Fitting a minibinder to a cysteine-rich CPCC domain

A surface that mixes oily side chains with charged ones poses a chemical problem: a binder has to cover the oily parts without cutting charges or backbone groups off from water and leaving them unpaired. The target here, a cysteine-rich CPCC domain-containing protein from Bacillales, offered such a surface. All the structures and binding outcomes below were computed rather than measured.

The target sequence, possibly one domain of the protein: MKREKCPCCGFPTIEERGIFDICELCYWEDDGQDDPNANEVWGGPNGNYSLTEARKNFKEHLIMYRDRRNIEK

The starting design, an 85-residue helical minibinder: SMRSILLRRAEELYDNLASLIAKSEDDEDTNILTDMLIMANAFIMKLKGIPLPESSAGEMVKAMSYGDIEEMIDKMEKKADEIAQ

Here is the predicted structure of the unmutated complex.
Amino acid sequence: MKREKCPCCGFPTIEERGIFDICELCYWEDDGQDDPNANEVWGGPNGNYSLTEARKNFKEHLIMYRDRRNIEK
Amino acid sequence: SMRSILLRRAEELYDNLASLIAKSEDDEDTNILTDMLIMANAFIMKLKGIPLPESSAGEMVKAMSYGDIEEMIDKMEKKADEIAQ
């Protein structure tokens, strides 16, 4: 079965877009947000993170969210 | 140190896996490579002291010794080489 790319990390970690699959690499929960809306905060399972911010966090911290323990260590 | 050696190995494995995933044309191979990428990433997080998430990979890696990690890296390197053939 061909997996689909997570919109946050870009790797083929989810089975279907937009059905709240959790990316096992970056932990973005795919609510269907994508580039047209990447700067918006949708407030669902991803909390206060926009897709744009989640992408930045993955690049910097290996996960979509920011955790004080990740930054201060 | 063992931690520093394993971290470098895990990072090299991650980069190799990412490259192989980008080139892969077989869905089964791509899935295997991606699962290994997830595990390599969890090793990197552990070795850097980044808190592991509550996932299957994260829970498994929390329980692993450095010897366990080294053995798994060996296995994943061999599997990646086989797929790259």

Each variant was built on the current lead, the best design up to that point, and compared with it.

The first variant combined Tyr14His, Asp27Glu, Leu37Ile and Ile50Thr. Tyr14 had grazed target Phe11, Leu25 and Phe58, while Asp27 lay against target Met1 and Lys2, Leu37 against target Phe11 and Leu25, and Ile50 against target Asn70. With these swaps, the binder was predicted to hold more loosely. Glu27 gained hydrogen bonds to the backbone of target Met1 and Lys2, as binder Asn41 did to that of target Leu62. But His14 only brushed target Leu62, Thr50 had no lasting contact, and Ile37 lost target Leu25. The lost packing may have outweighed the new bonds.

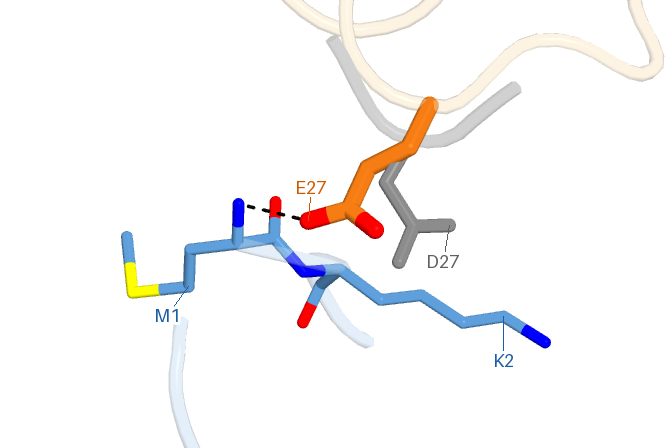
Asp27Glu beside target Met1 and Lys2, with the old side chain gray, the new one orange and target residues blue. The close-ups each come from a single predicted structure, whose polar contacts are dashed; the text goes by what most predictions agree on, which may be fewer bonds.

Lys48Arg changed a second-helix residue that had no stable contact with the target. The predicted outlook was neutral. Arginine kept the positive charge and only skimmed target Leu62, apparently too lightly to matter.

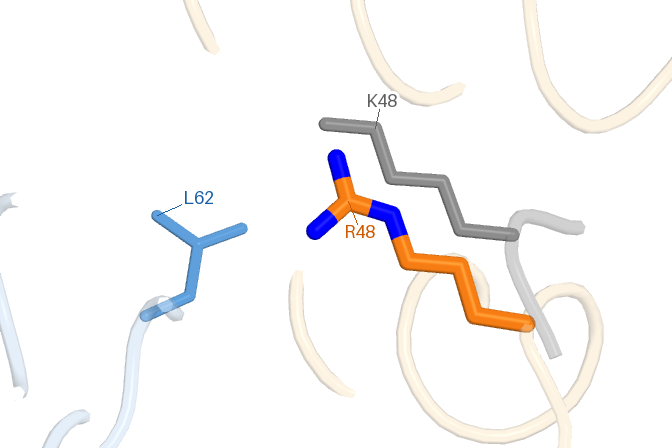
Lys48Arg near target Leu62.

Next came Ala18Arg, Asp35Phe, Ile50Val and Pro51Phe. Asp35 had formed a salt bridge with target Arg3, while Ala18, Ile50 and Pro51 touched target Phe11, Asn70 and Arg69, respectively. The computed effect was strongly unfavorable. No reliable bound arrangement emerged, so a lost salt bridge and crowding at binder position 18 are only possible explanations.

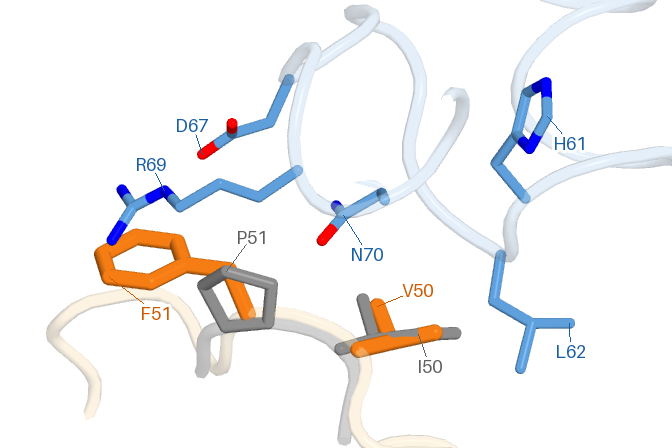
Pro51Phe and Ile50Val with target His61, Leu62, Asp67, Arg69 and Asn70.

Ala18Ser added a hydroxyl to the first-helix alanine resting on target Phe11. Put simply, the binder was expected to stick about as before. Serine still met the ring, suggesting that another small side chain fitted there.

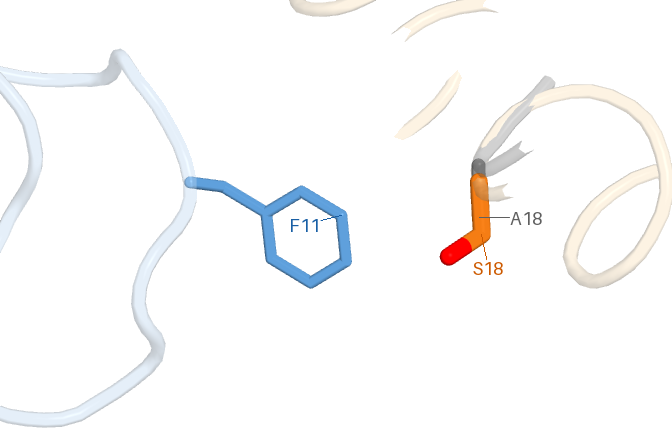
Ala18Ser beside target Phe11.

Ile44Val shortened a second-helix side chain lying against target Leu62. With it swapped in, modelled binding ended up much like the current lead's. Valine kept the contact, so the extra carbon seemed dispensable.

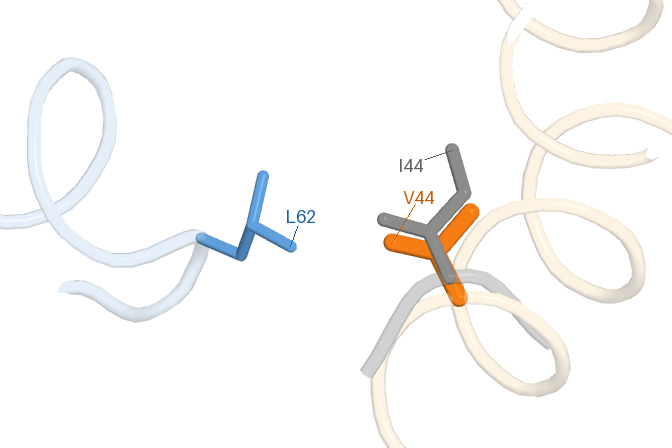
Ile44Val beside target Leu62.

Another variant joined Ser19Asp and Lys78Ala, both off the interface, with Ile50Gln and Pro51Ala, at loop positions touching target Asn70 and Arg69. It was predicted to bind about as tightly as the current lead. Ala51 kept its contact, while Gln50 exchanged packing for a hydrogen bond to the backbone of target His61, perhaps an even trade.

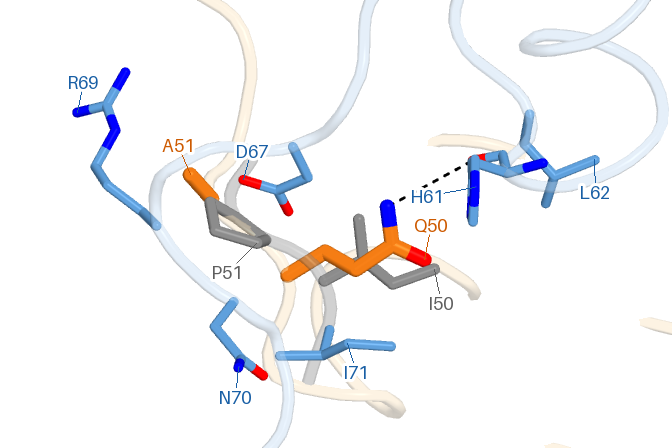
Ile50Gln and Pro51Ala with target residues including His61, Arg69 and Asn70.

Ala18Ile, Asp27Asn, Thr34Ser and Leu37Phe were then tried together. Between them, the original residues had covered target Met1, Lys2, Phe11, Thr13 and Leu25. The computed outlook was sharply negative. The binder could not be placed with confidence, leaving no contacts to interpret. Two larger side chains might have crowded target Phe11, but no swap was isolated.

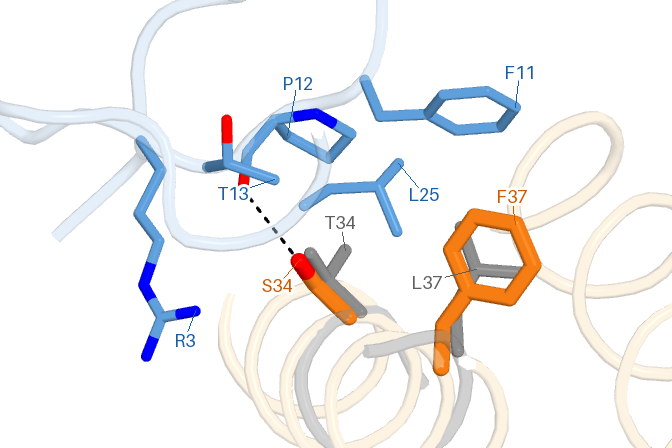
Leu37Phe and Thr34Ser with target Arg3, Phe11, Pro12, Thr13 and Leu25.

Thr34Val altered the second-helix residue that leaned on target Thr13. Its predicted effect was favorable, and this variant replaced the starting design as the current lead. Val34 reached target Arg3 and Pro12 as well as Thr13. Binder Asn31 gained a backbone hydrogen bond to target Arg3, and binder Asn41 bonded to the backbone of target Leu62. Valine resembles threonine with a methyl in place of the hydroxyl, which probably suited the nonpolar proline ring and the carbon stem of the arginine.

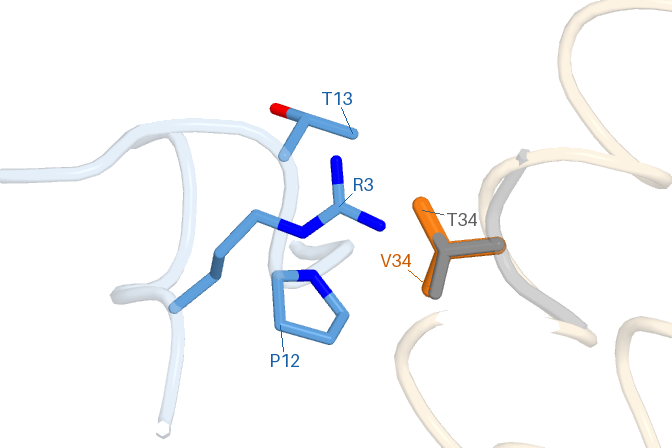
Thr34Val among target Arg3, Pro12 and Thr13.

Ala57Asn changed a third-helix residue with no regular target partner. In short, the binder was expected to stick less tightly. Asn57 grazed target Glu24 and binder Pro51 met target Arg69, but binder Asn41 lost its hydrogen bond to target Leu62. That indirect loss may explain the decline.

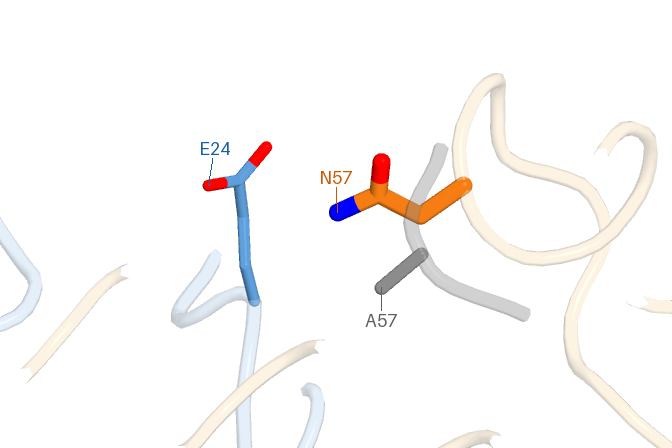
Ala57Asn near target Glu24.

Asn31Asp put a charge on a second-helix residue that had hydrogen-bonded to the backbone of target Met1 and both bonded to and rested against target Arg3. The swap left a much weaker predicted binder. Asp31 formed a salt bridge with that arginine but lost the Met1 bond, and binder Met45 parted from target Ile63. Aspartate lacks asparagine's side-chain hydrogen bond donor, and pairing the charges apparently could not compensate.

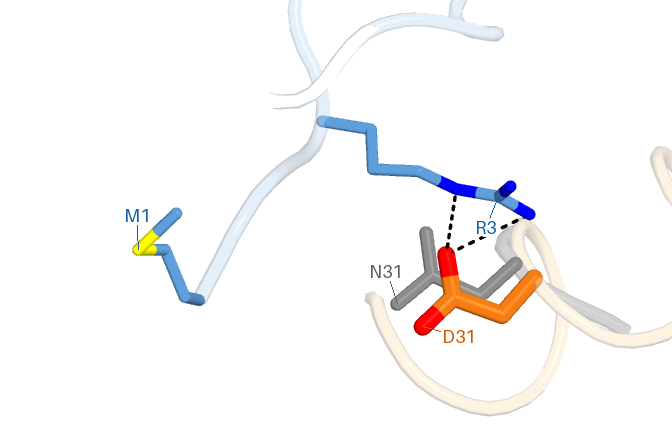
Asn31Asp with target Met1 and Arg3.

Ala42Leu enlarged a second-helix residue that made no sustained target contact. Binding was predicted to stay about level. Leu42 did not engage the target either, which may be why, although binder Ser55 picked up packing and a hydrogen bond with target Tyr27.

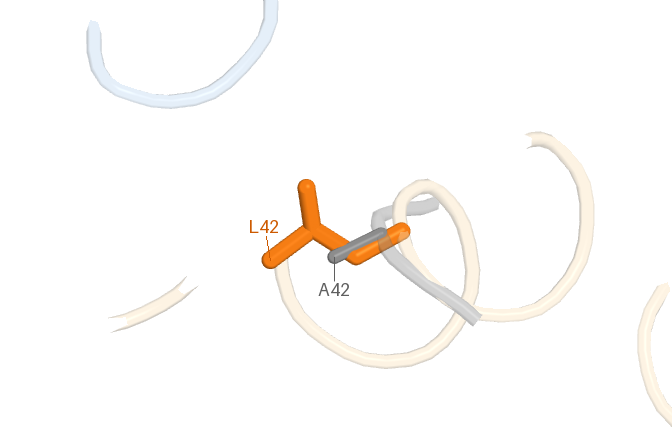
Ala42Leu, with no target residue close enough to draw.

Met39Ile, Lys48Arg, Ile50Glu and Glu59Arg arrived together. Of the old residues, only Ile50 consistently touched the target, by now at its Leu62. The modelled outlook was positive, and all four swaps joined Val34 in the current lead. Arg48 brushed target Leu62 and Glu50 brushed target Arg66, while Ile39 and Arg59 stayed clear. Binder Val34 lost target Arg3 and Thr13, and binder Met45 lost target Leu62. A glutamate near an arginine could have helped, but the contacts did not explain the gain or single out a swap.

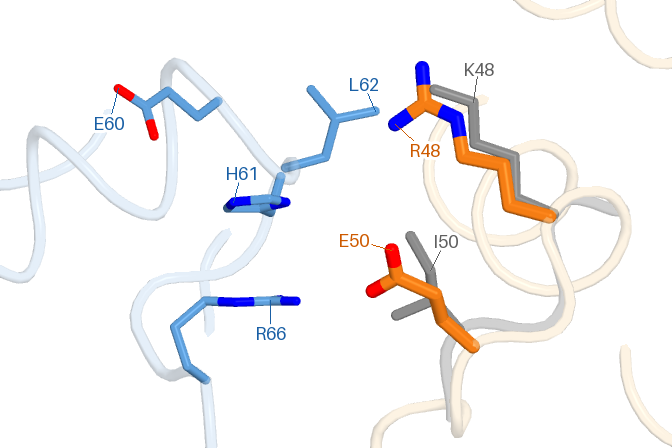
Ile50Glu and Lys48Arg with target Glu60, His61, Leu62 and Arg66.

Ser4Ala removed a hydroxyl early in the first helix, off the interface. Simply put, the binder was expected to stick much as before. Alanine likewise found no target partner, the likely reason so little changed.

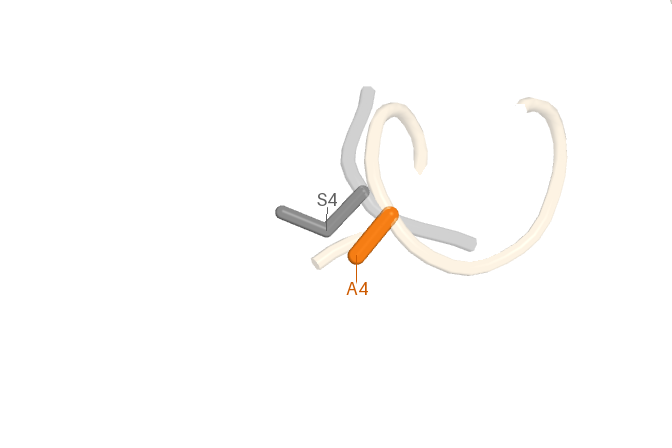
Ser4Ala, with no target residue near enough to show.

Asn41Asp replaced the second-helix amide that sat against target Leu25 and bonded to the backbone of target Leu62. With aspartate in place, the design ended up a far weaker binder in the prediction. Asp41 kept the Leu25 contact, but the hydrogen bond vanished and the binder shifted. Its Ile38, Ile44 and Met45 came off target Leu25, Leu62 and Ile63, respectively. A charge among leucines, unable to donate a bond to the backbone, was probably costly to bury.

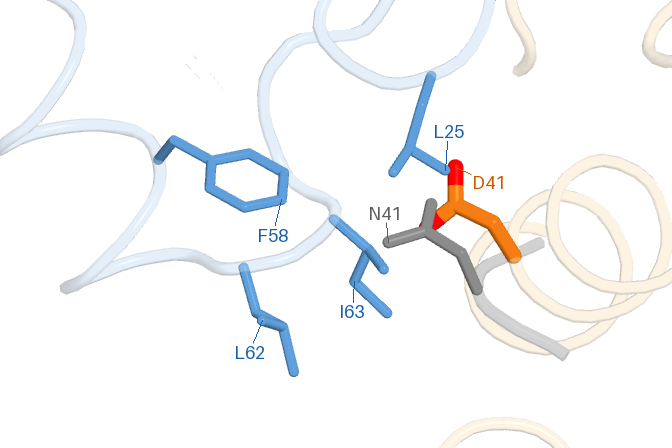
Asn41Asp among target Leu25, Phe58, Leu62 and Ile63.

Met45Leu changed a second-helix residue resting on target Ile63. The computed effect was favorable, and the swap was carried into the current lead. Leu45 only lightly touched target His61 and Leu62, so the contacts offered no clear explanation. Leucine is less flexible than methionine and may have steadied this part of the helix.

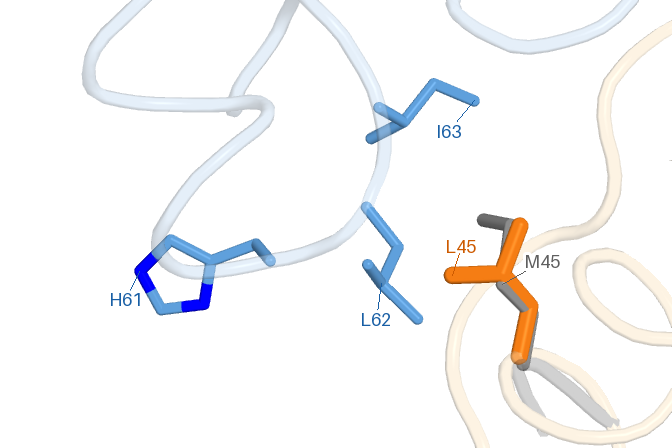
Met45Leu near target His61, Leu62 and Ile63.

Glu54Ser shortened a loop residue that lay along target Arg68 and formed a salt bridge with it. This variant was predicted to bind much more loosely. Ser54 kept no stable target contact, although binder Ser55 gained packing and a hydrogen bond with target Tyr27. Losing both glutamate's reach and its charge was the likely cause.

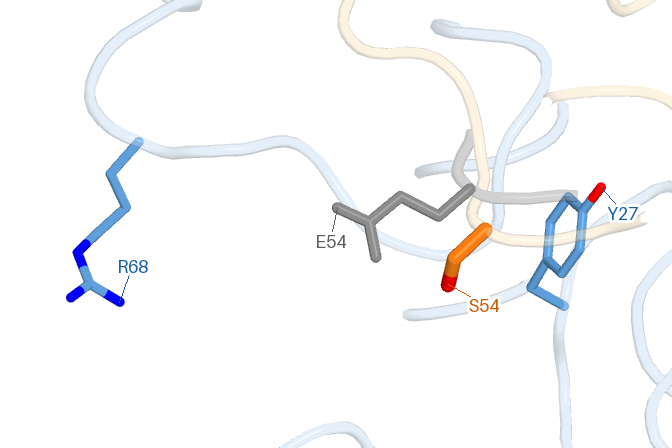
Glu54Ser with target Tyr27 and Arg68.

The best design overall carried Thr34Val, Met39Ile, Met45Leu, Lys48Arg, Ile50Glu and Glu59Arg. It was predicted to bind far better than the starting design, and its interface was modelled with confidence.

Its sequence: SMRSILLRRAEELYDNLASLIAKSEDDEDTNILVDMLIIANAFILKLRGEPLPESSAGRMVKAMSYGDIEEMIDKMEKKADEIAQ

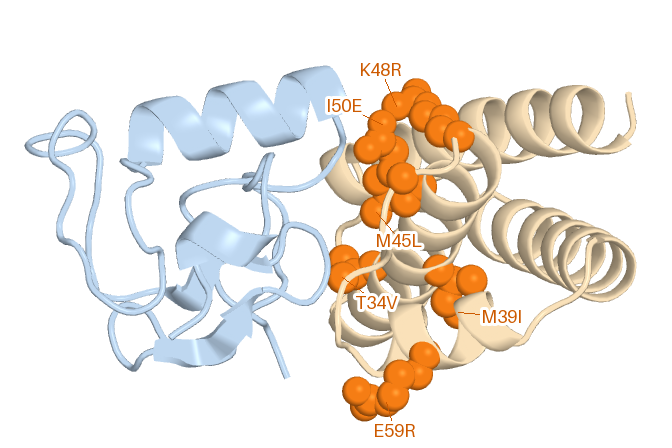
The whole final complex, with the target pale blue, the binder pale orange and side chains that differ from the start as orange spheres.

The predictions favored a nonpolar binder face with a few well-placed polar groups. On that face, Ala18, Ile21, Val34 and Leu37 covered target Phe11 and Pro12, Leu37 and Ile38 met target Leu25, Ile44 met target Leu62, and Pro53 lay against target Tyr27 and Ile63. Valine was preferred to threonine at binder position 34, and leucine to methionine at 45, while serine at 18 and valine at 44 were tolerated. Bulk at 18 looked risky, though it was only tried alongside other swaps.

Among the polar groups, the predictions favored neutral amides at binder positions 31 and 41, bonding to the backbone of target Met1 and Leu62, and glutamate at 54, paired with target Arg68. Binder Asp35 also paired with target Arg3, but was never changed alone. The clearest things to avoid, by these predictions, were turning either asparagine into aspartate and giving up the salt bridge to target Arg68.